User: The target is a Crp/Fnr family transcriptional regulator from Bacillaceae.

Target sequence: MTATVLKMTNEKVVNTHIFSKDSINILKQKMSTIHVRSGDYLYYEGDSIDKIYYILVGSINLYKSTEDGKILTLNYFEADDMFGDCTSSSKRGSMENAKAIEDSVVGVIDKHDIEILLWENRNFSMEFTKWVSFSQQLTQTKLRDLMFFGKNGALASVLIRMTNTYGIQEGDMWRITKKFTHDEISSFIGTPRETVTRMLNQLKKDGIIQYEKGYLTVYNLNSLRQICRCDDCPLQVCRL

Starting nanobody, numbered sequentially along the chain: EVQLVESGGGLVQAGGSLRLSCVASGITSSLNRAAWYRQPPGNERDWVATIAGDSTFFADSVKGRFTVSRDNAKNTLYLQMNSLEPEDTATYYCWDSDRKIWGQGTLVTVSS

Advisor: All structures and binding effects discussed here are computed predictions, not measurements.

User: What does W95F in the binder's CDR3 do?

Advisor: Trp95 only grazes target Val57 and Glu102. The substitution is predicted to boost binding, making this mutant the current lead. Phe95 still brushes Val57, so the contacts don't explain the gain.

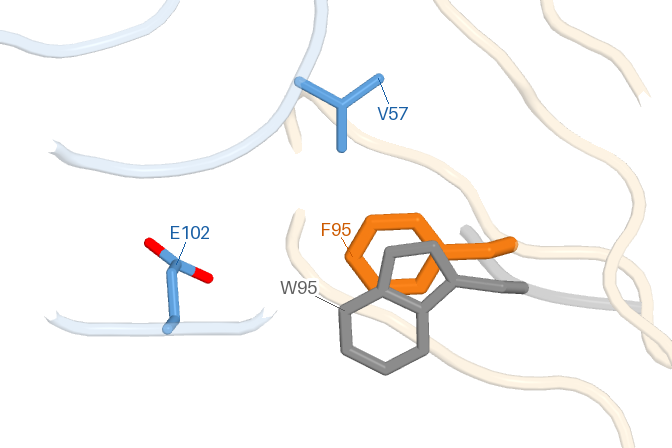
W95F near target Val57 and Glu102, with the old side chain gray, the new one orange and target residues blue. Only one of the repeated predictions is pictured each time, with dashes for its possible hydrogen bonds; some don't hold up in repeat predictions, and the text doesn't count them.

User: And adding S97G in the same loop?

Advisor: Ser97 rests against target Val57. Predicted binding is much stronger, and the substitution is kept. Gly97 makes no lasting contact, but binder Lys100 gains packing against target Glu102, perhaps because glycine lets the loop settle differently.

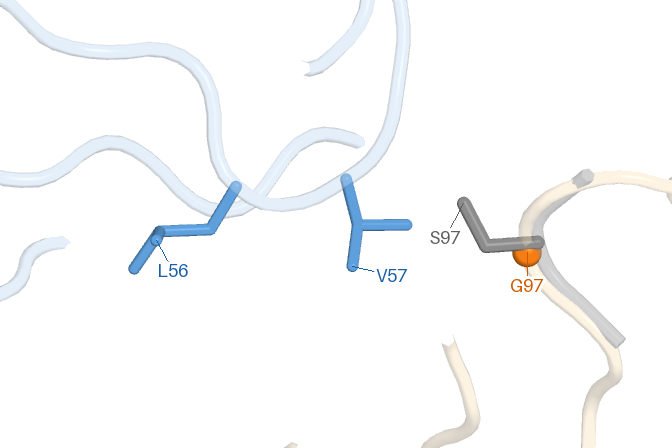
S97G beside target Leu56 and Val57.

User: What about R33K in CDR1 together with F95L?

Advisor: Binder Arg33 hydrogen-bonds to the target's Leu56 backbone, touches its Val57 and Ala79, and forms a salt bridge with its Asp80. Phe95 now leans on that same valine. The mutant ranks worse. Lys33 keeps only Ala79 and Asp80, and Leu95 scarcely reaches Val57, although binder Arg45 gains a salt bridge to target Asp103. Either substitution could be responsible.

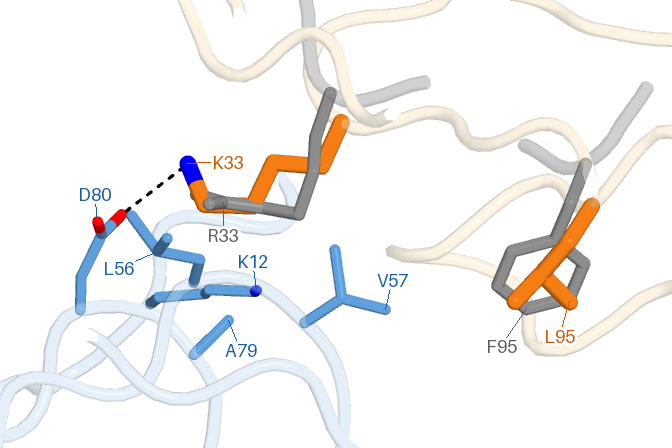
R33K and F95L with target Leu56, Val57, Ala79 and Asp80.

User: How does R33Y fare alone?

Advisor: It replaces the same arginine, with its links to target Leu56 and Asp80. Predicted binding is greatly reduced. Tyr33 touches target Ala79 and hydrogen-bonds to Asp80, without the backbone bond or salt bridge. A rigid, bulky ring may fit this spot poorly.

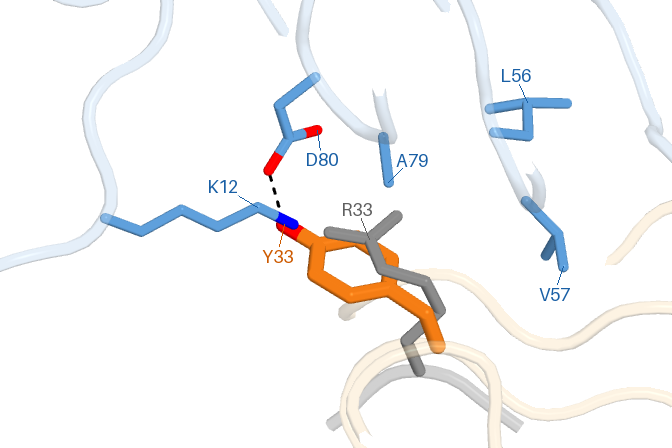
R33Y with target Leu56, Val57, Ala79 and Asp80.

User: What happens with F57Y in CDR2?

Advisor: Binder Phe57 nestles among target Lys28, Met31, Thr33 and Leu56. This mutant ranks far worse. Tyr57 keeps the last three, but both it and binder Ser55 lose Lys28. The largely nonpolar patch probably has trouble accommodating a hydroxyl, which is costly to bury without a partner.

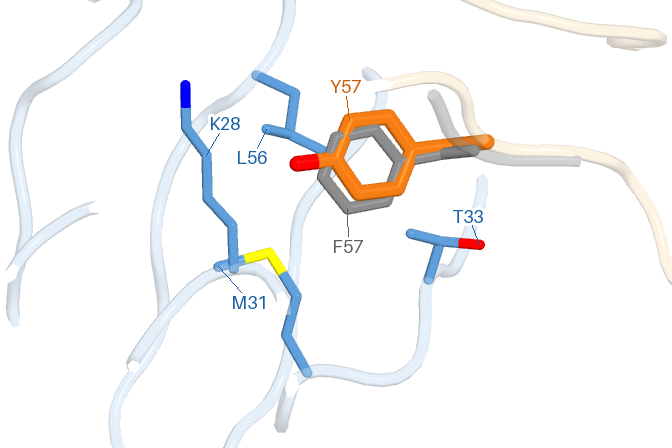
F57Y among target Lys28, Met31, Thr33 and Leu56.

User: And nearby S55Y?

Advisor: Ser55, also in CDR2, touches target Lys28. The substitution is predicted to diminish binding. Tyr55 reaches target Asn25, Lys28 and Gln29 and hydrogen-bonds to the last, so added contacts are no guarantee of a gain.

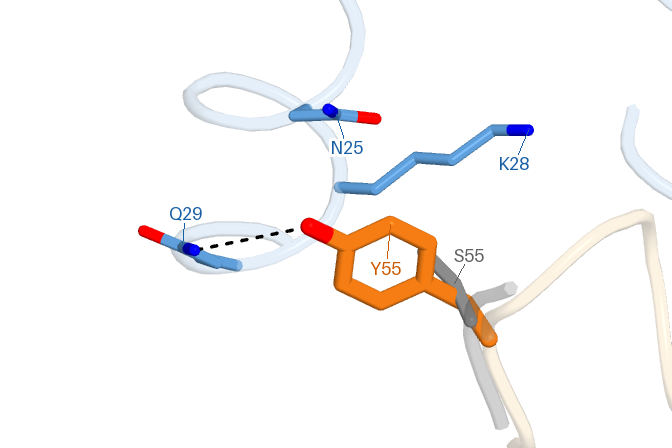
S55Y beside target Asn25, Lys28 and Gln29.

User: What does F57L do?

Advisor: It removes the binder ring lying against target Lys28, Met31, Thr33 and Leu56. Predicted binding is much weaker. No reliable pose emerges, so the new contacts are unknown, but hydrophobicity without the broad ring seems insufficient.

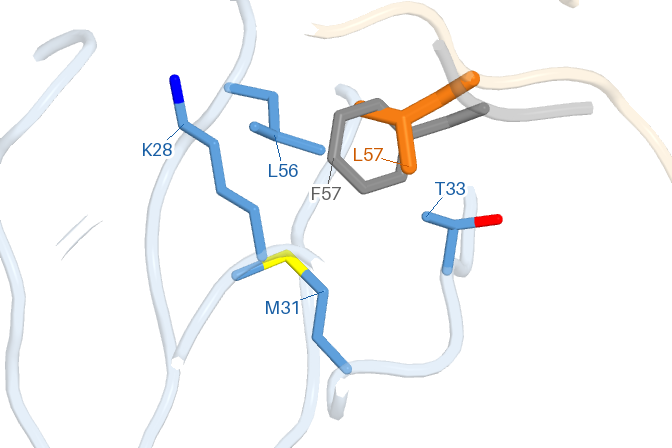
F57L with target Lys28, Met31, Thr33 and Leu56.

User: Suppose R33T and F57Y are combined?

Advisor: Binder Arg33 pairs with target Asp80, while Phe57 covers the patch around target Met31. The combination ranks far worse. The pose shifts, with binder Thr33 skimming target Val57 and Tyr57 moving onto target Leu56, Val57 and Val105. Binder Tyr37 gains a hydrogen bond to target His35, but packing on target Lys28, Thr33 and Arg37 is lost. F57Y, already costly alone, may be enough to explain this.

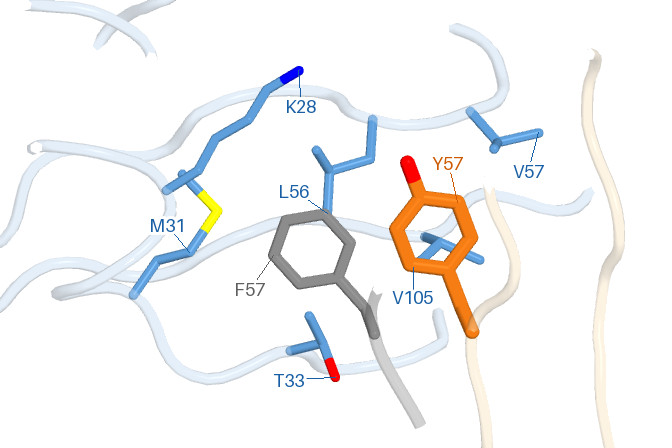
F57Y in the double mutant, with target Met31, Leu56, Val57 and Val105.

User: How about T50L in CDR2 with G97D in CDR3?

Advisor: Thr50 lightly touches target Val57 and Val105, and Gly97 has no stable partner. Predicted binding is improved, and both substitutions join the current lead. Leu50 fits against target Leu56, Val57 and Val105. Asp97 touches Val57 and hydrogen-bonds to the target's Gly58 backbone, despite the like charge of nearby Glu102. Binder Trp47 gains a backbone hydrogen bond to target His35, while Ser55 leaves target Lys28. Either the nonpolar packing or the new bonds could account for the gain.

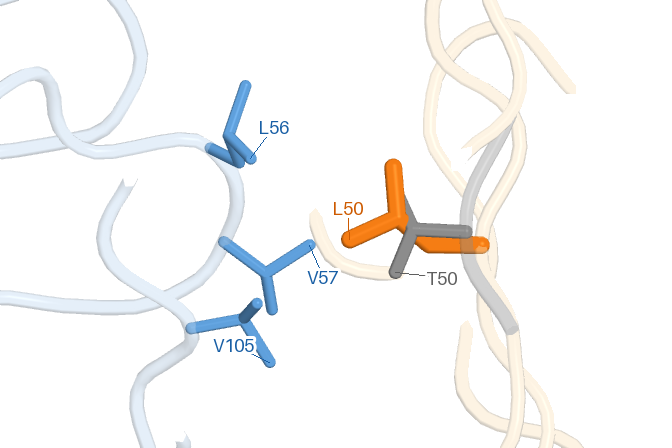
T50L against target Leu56, Val57 and Val105.

User: What follows from D97M?

Advisor: Binder Asp97 contacts target Val57 and the Gly58 backbone. With methionine, predicted binding is weaker. Met97 keeps Val57 but cannot make the hydrogen bond, a likely cause. Binder Arg33 and Tyr37 also lose packing, and Lys100 comes near the like-charged target Lys178.

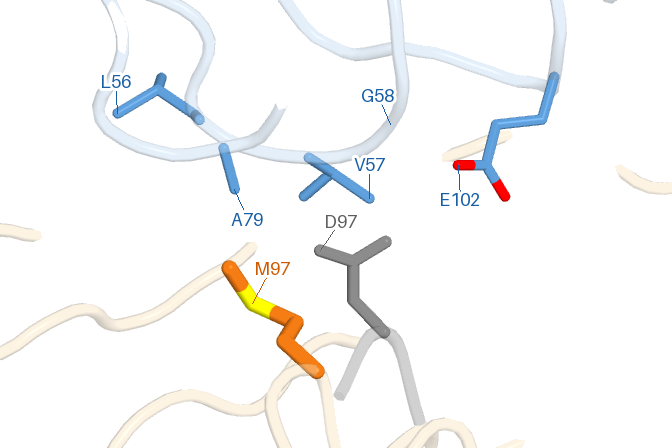
D97M near target Val57, Gly58 and Glu102.

User: And R33Y paired with F57A?

Advisor: In the current lead, Arg33 keeps its links to target Leu56 and Asp80 and lies near target Lys12, while Phe57 occupies its usual patch. The pair is predicted to diminish binding sharply. The nanobody docks differently, with Tyr33 against target Lys28 and Leu56, bonding to the Lys28 backbone, and Ala57 just reaching target Val105. The tyrosine may be taking over space that phenylalanine vacates.

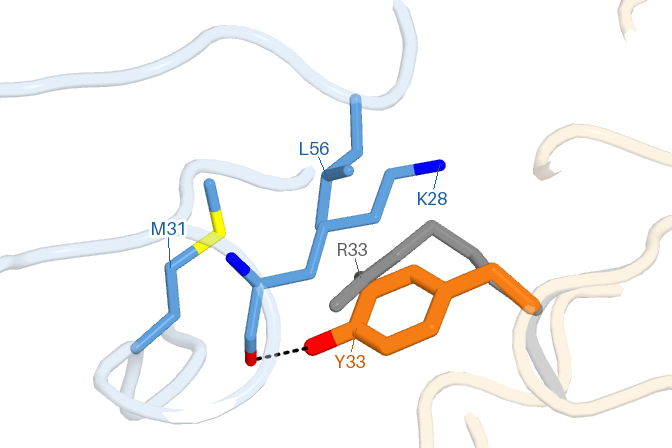
R33Y near target Lys28, Met31 and Leu56, with the old binder laid onto the new pose.

User: What does L50A change?

Advisor: Binder Leu50 sits against target Leu56, Val57 and Val105. Predicted binding is essentially unchanged, and the current lead keeps leucine. Ala50 only grazes Val57, which binder Arg33 no longer touches, while binder Arg45 gains a salt bridge to target Asp103. Leucine's packing seems dispensable, hinting that Asp97 matters more in their joint gain.

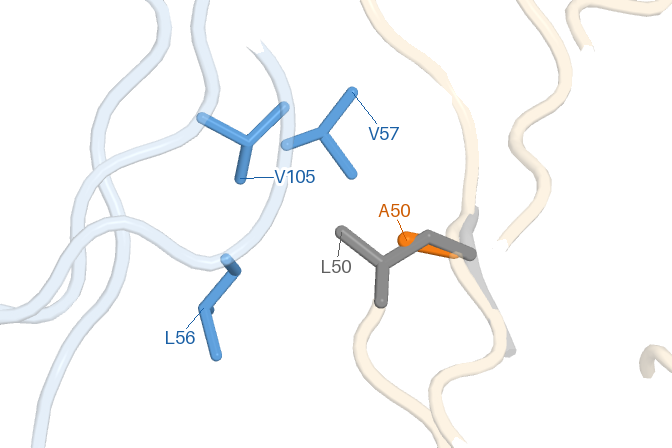
L50A beside target Leu56, Val57 and Val105.

User: How do R33T and F57Y behave on the current lead?

Advisor: Binder Arg33 and Phe57 still engage the target around Asp80 and Met31, respectively. Predicted binding is again greatly reduced. Binder Thr33 merely brushes target Leu56 and Val57, and Tyr57 loses target Lys28, as it does alone. This mutant by itself cannot separate the two effects.

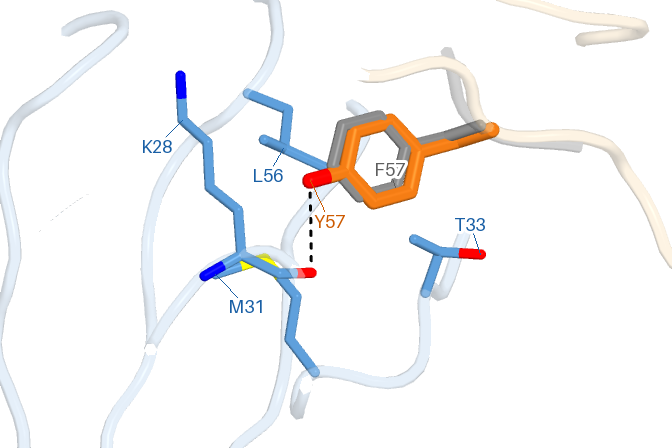
F57Y in the double mutant, among target Lys28, Met31, Thr33 and Leu56.

User: What about F57T with D97E?

Advisor: Binder Phe57 spans the target's Met31 patch, and Asp97 bonds to target Gly58. The mutant ranks far worse. Thr57 retains only target Leu56, and Glu97 only target Val57. Binder Arg33 and Tyr37 lose packing, though binder Asp54 and Ser55 gain polar links to target Lys21 and Lys28. Both the missing ring and the longer acid may contribute.

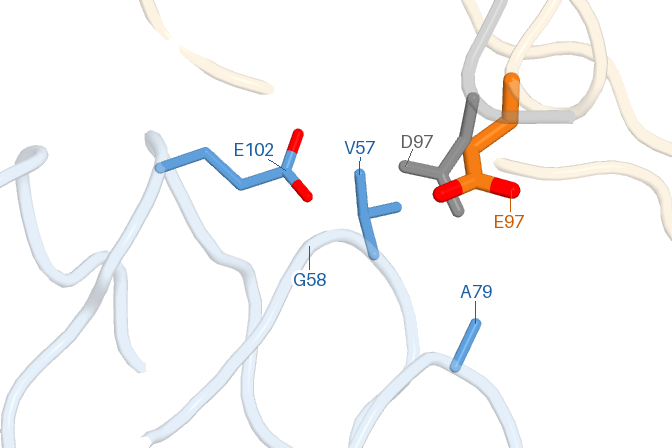
D97E near target Val57, Gly58, Ala79 and Glu102.

User: And reversing the charge with D97R?

Advisor: Binder Asp97 holds the target's Gly58 backbone, close to its acidic Glu102. Predicted binding is much weaker. Arg97 instead reaches target Val57, Ala79, Asp80 and the Leu56 backbone, while binder Arg33 loses Leu56 and Val57. The two arginines appear to compete for one site, and the Gly58 bond is gone.

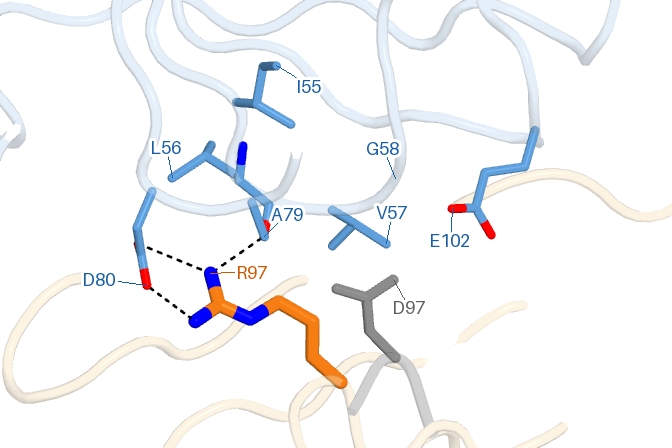
D97R with target Leu56, Gly58, Asp80 and Glu102.

User: What does R33T do by itself?

Advisor: Binder Arg33 contacts target Leu56, Val57, Ala79 and Asp80, near the positive Lys12. The mutant ranks about the same, so the current lead stands. Threonine only skims target Lys12, Leu56 and Val57, and relief of charge repulsion may offset the lost bonds. This points to F57Y as the main liability when the two are combined.

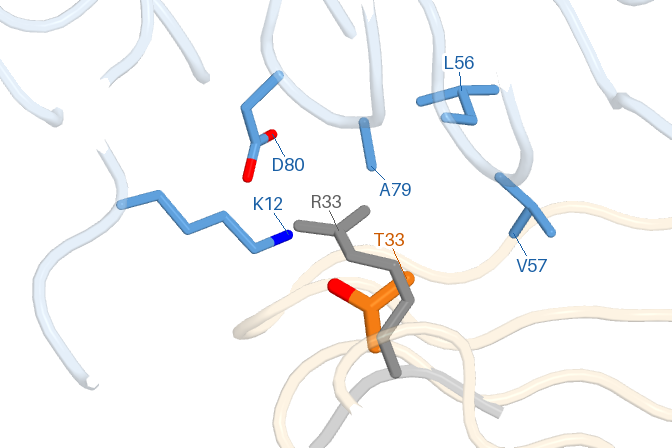
R33T with target Lys12, Leu56, Val57 and Asp80.

User: How does K100I in CDR3 fare?

Advisor: Lys100 lies against target Glu102 and forms a salt bridge with it. The substitution is predicted to diminish binding greatly. Ile100 finds no steady partner, and binder Arg33, Tyr37 and Leu50 each lose some packing. The charge pair probably helps seat the wider interface.

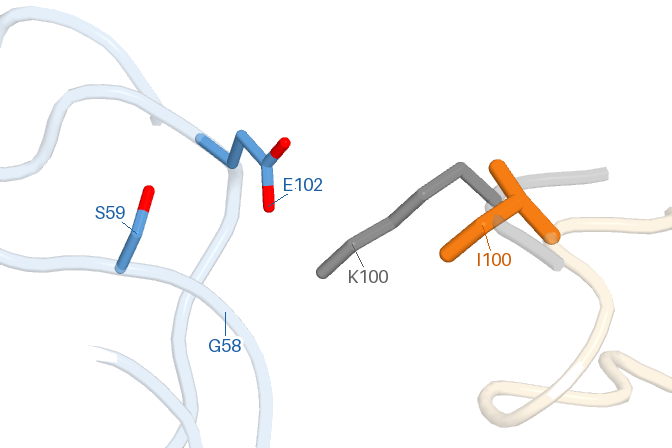
K100I near target Gly58, Ser59 and Glu102.

User: Which design ranks best overall?

Advisor: The current lead carries T50L, W95F and S97D, the last reached by way of glycine. Its predicted binding is much stronger than the starting nanobody's, and its interface is modelled with confidence.

Final sequence: EVQLVESGGGLVQAGGSLRLSCVASGITSSLNRAAWYRQPPGNERDWVALIAGDSTFFADSVKGRFTVSRDNAKNTLYLQMNSLEPEDTATYYCFDDDRKIWGQGTLVTVSS

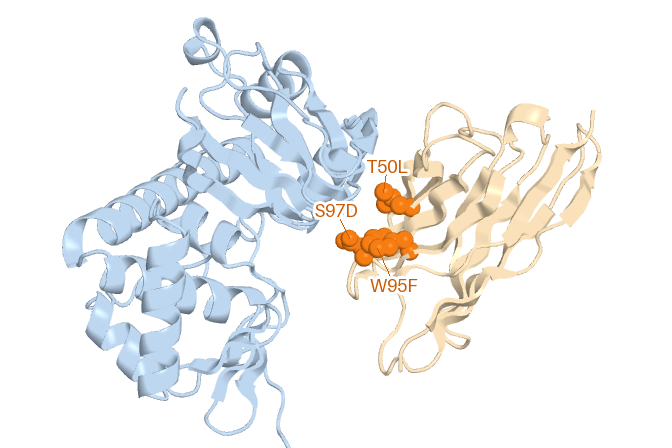
The final complex, with the target pale blue, the binder pale orange and side chains that differ from the start as orange spheres.

User: What does this target want from a binder?

Advisor: The predictions favor phenylalanine at binder position 57, against target Lys28, Met31, Thr33 and Leu56, and lysine at 100, paired with target Glu102. They also favor a short aspartate at 97 for the target's Gly58 backbone, and phenylalanine over tryptophan at 95. In the binder framework, Glu44 and Asp46 pair with target Arg37, while Tyr37 and Trp47 lie against target His35, although no mutant tests them.

Binder position 50 accepts leucine or alanine, and 33 accepts arginine or threonine in the final design. The predictions argue against tyrosine at binder positions 33, 55 or 57, smaller side chains at 57, long ones at 97, and trading the charge at 100 for a hydrophobic group.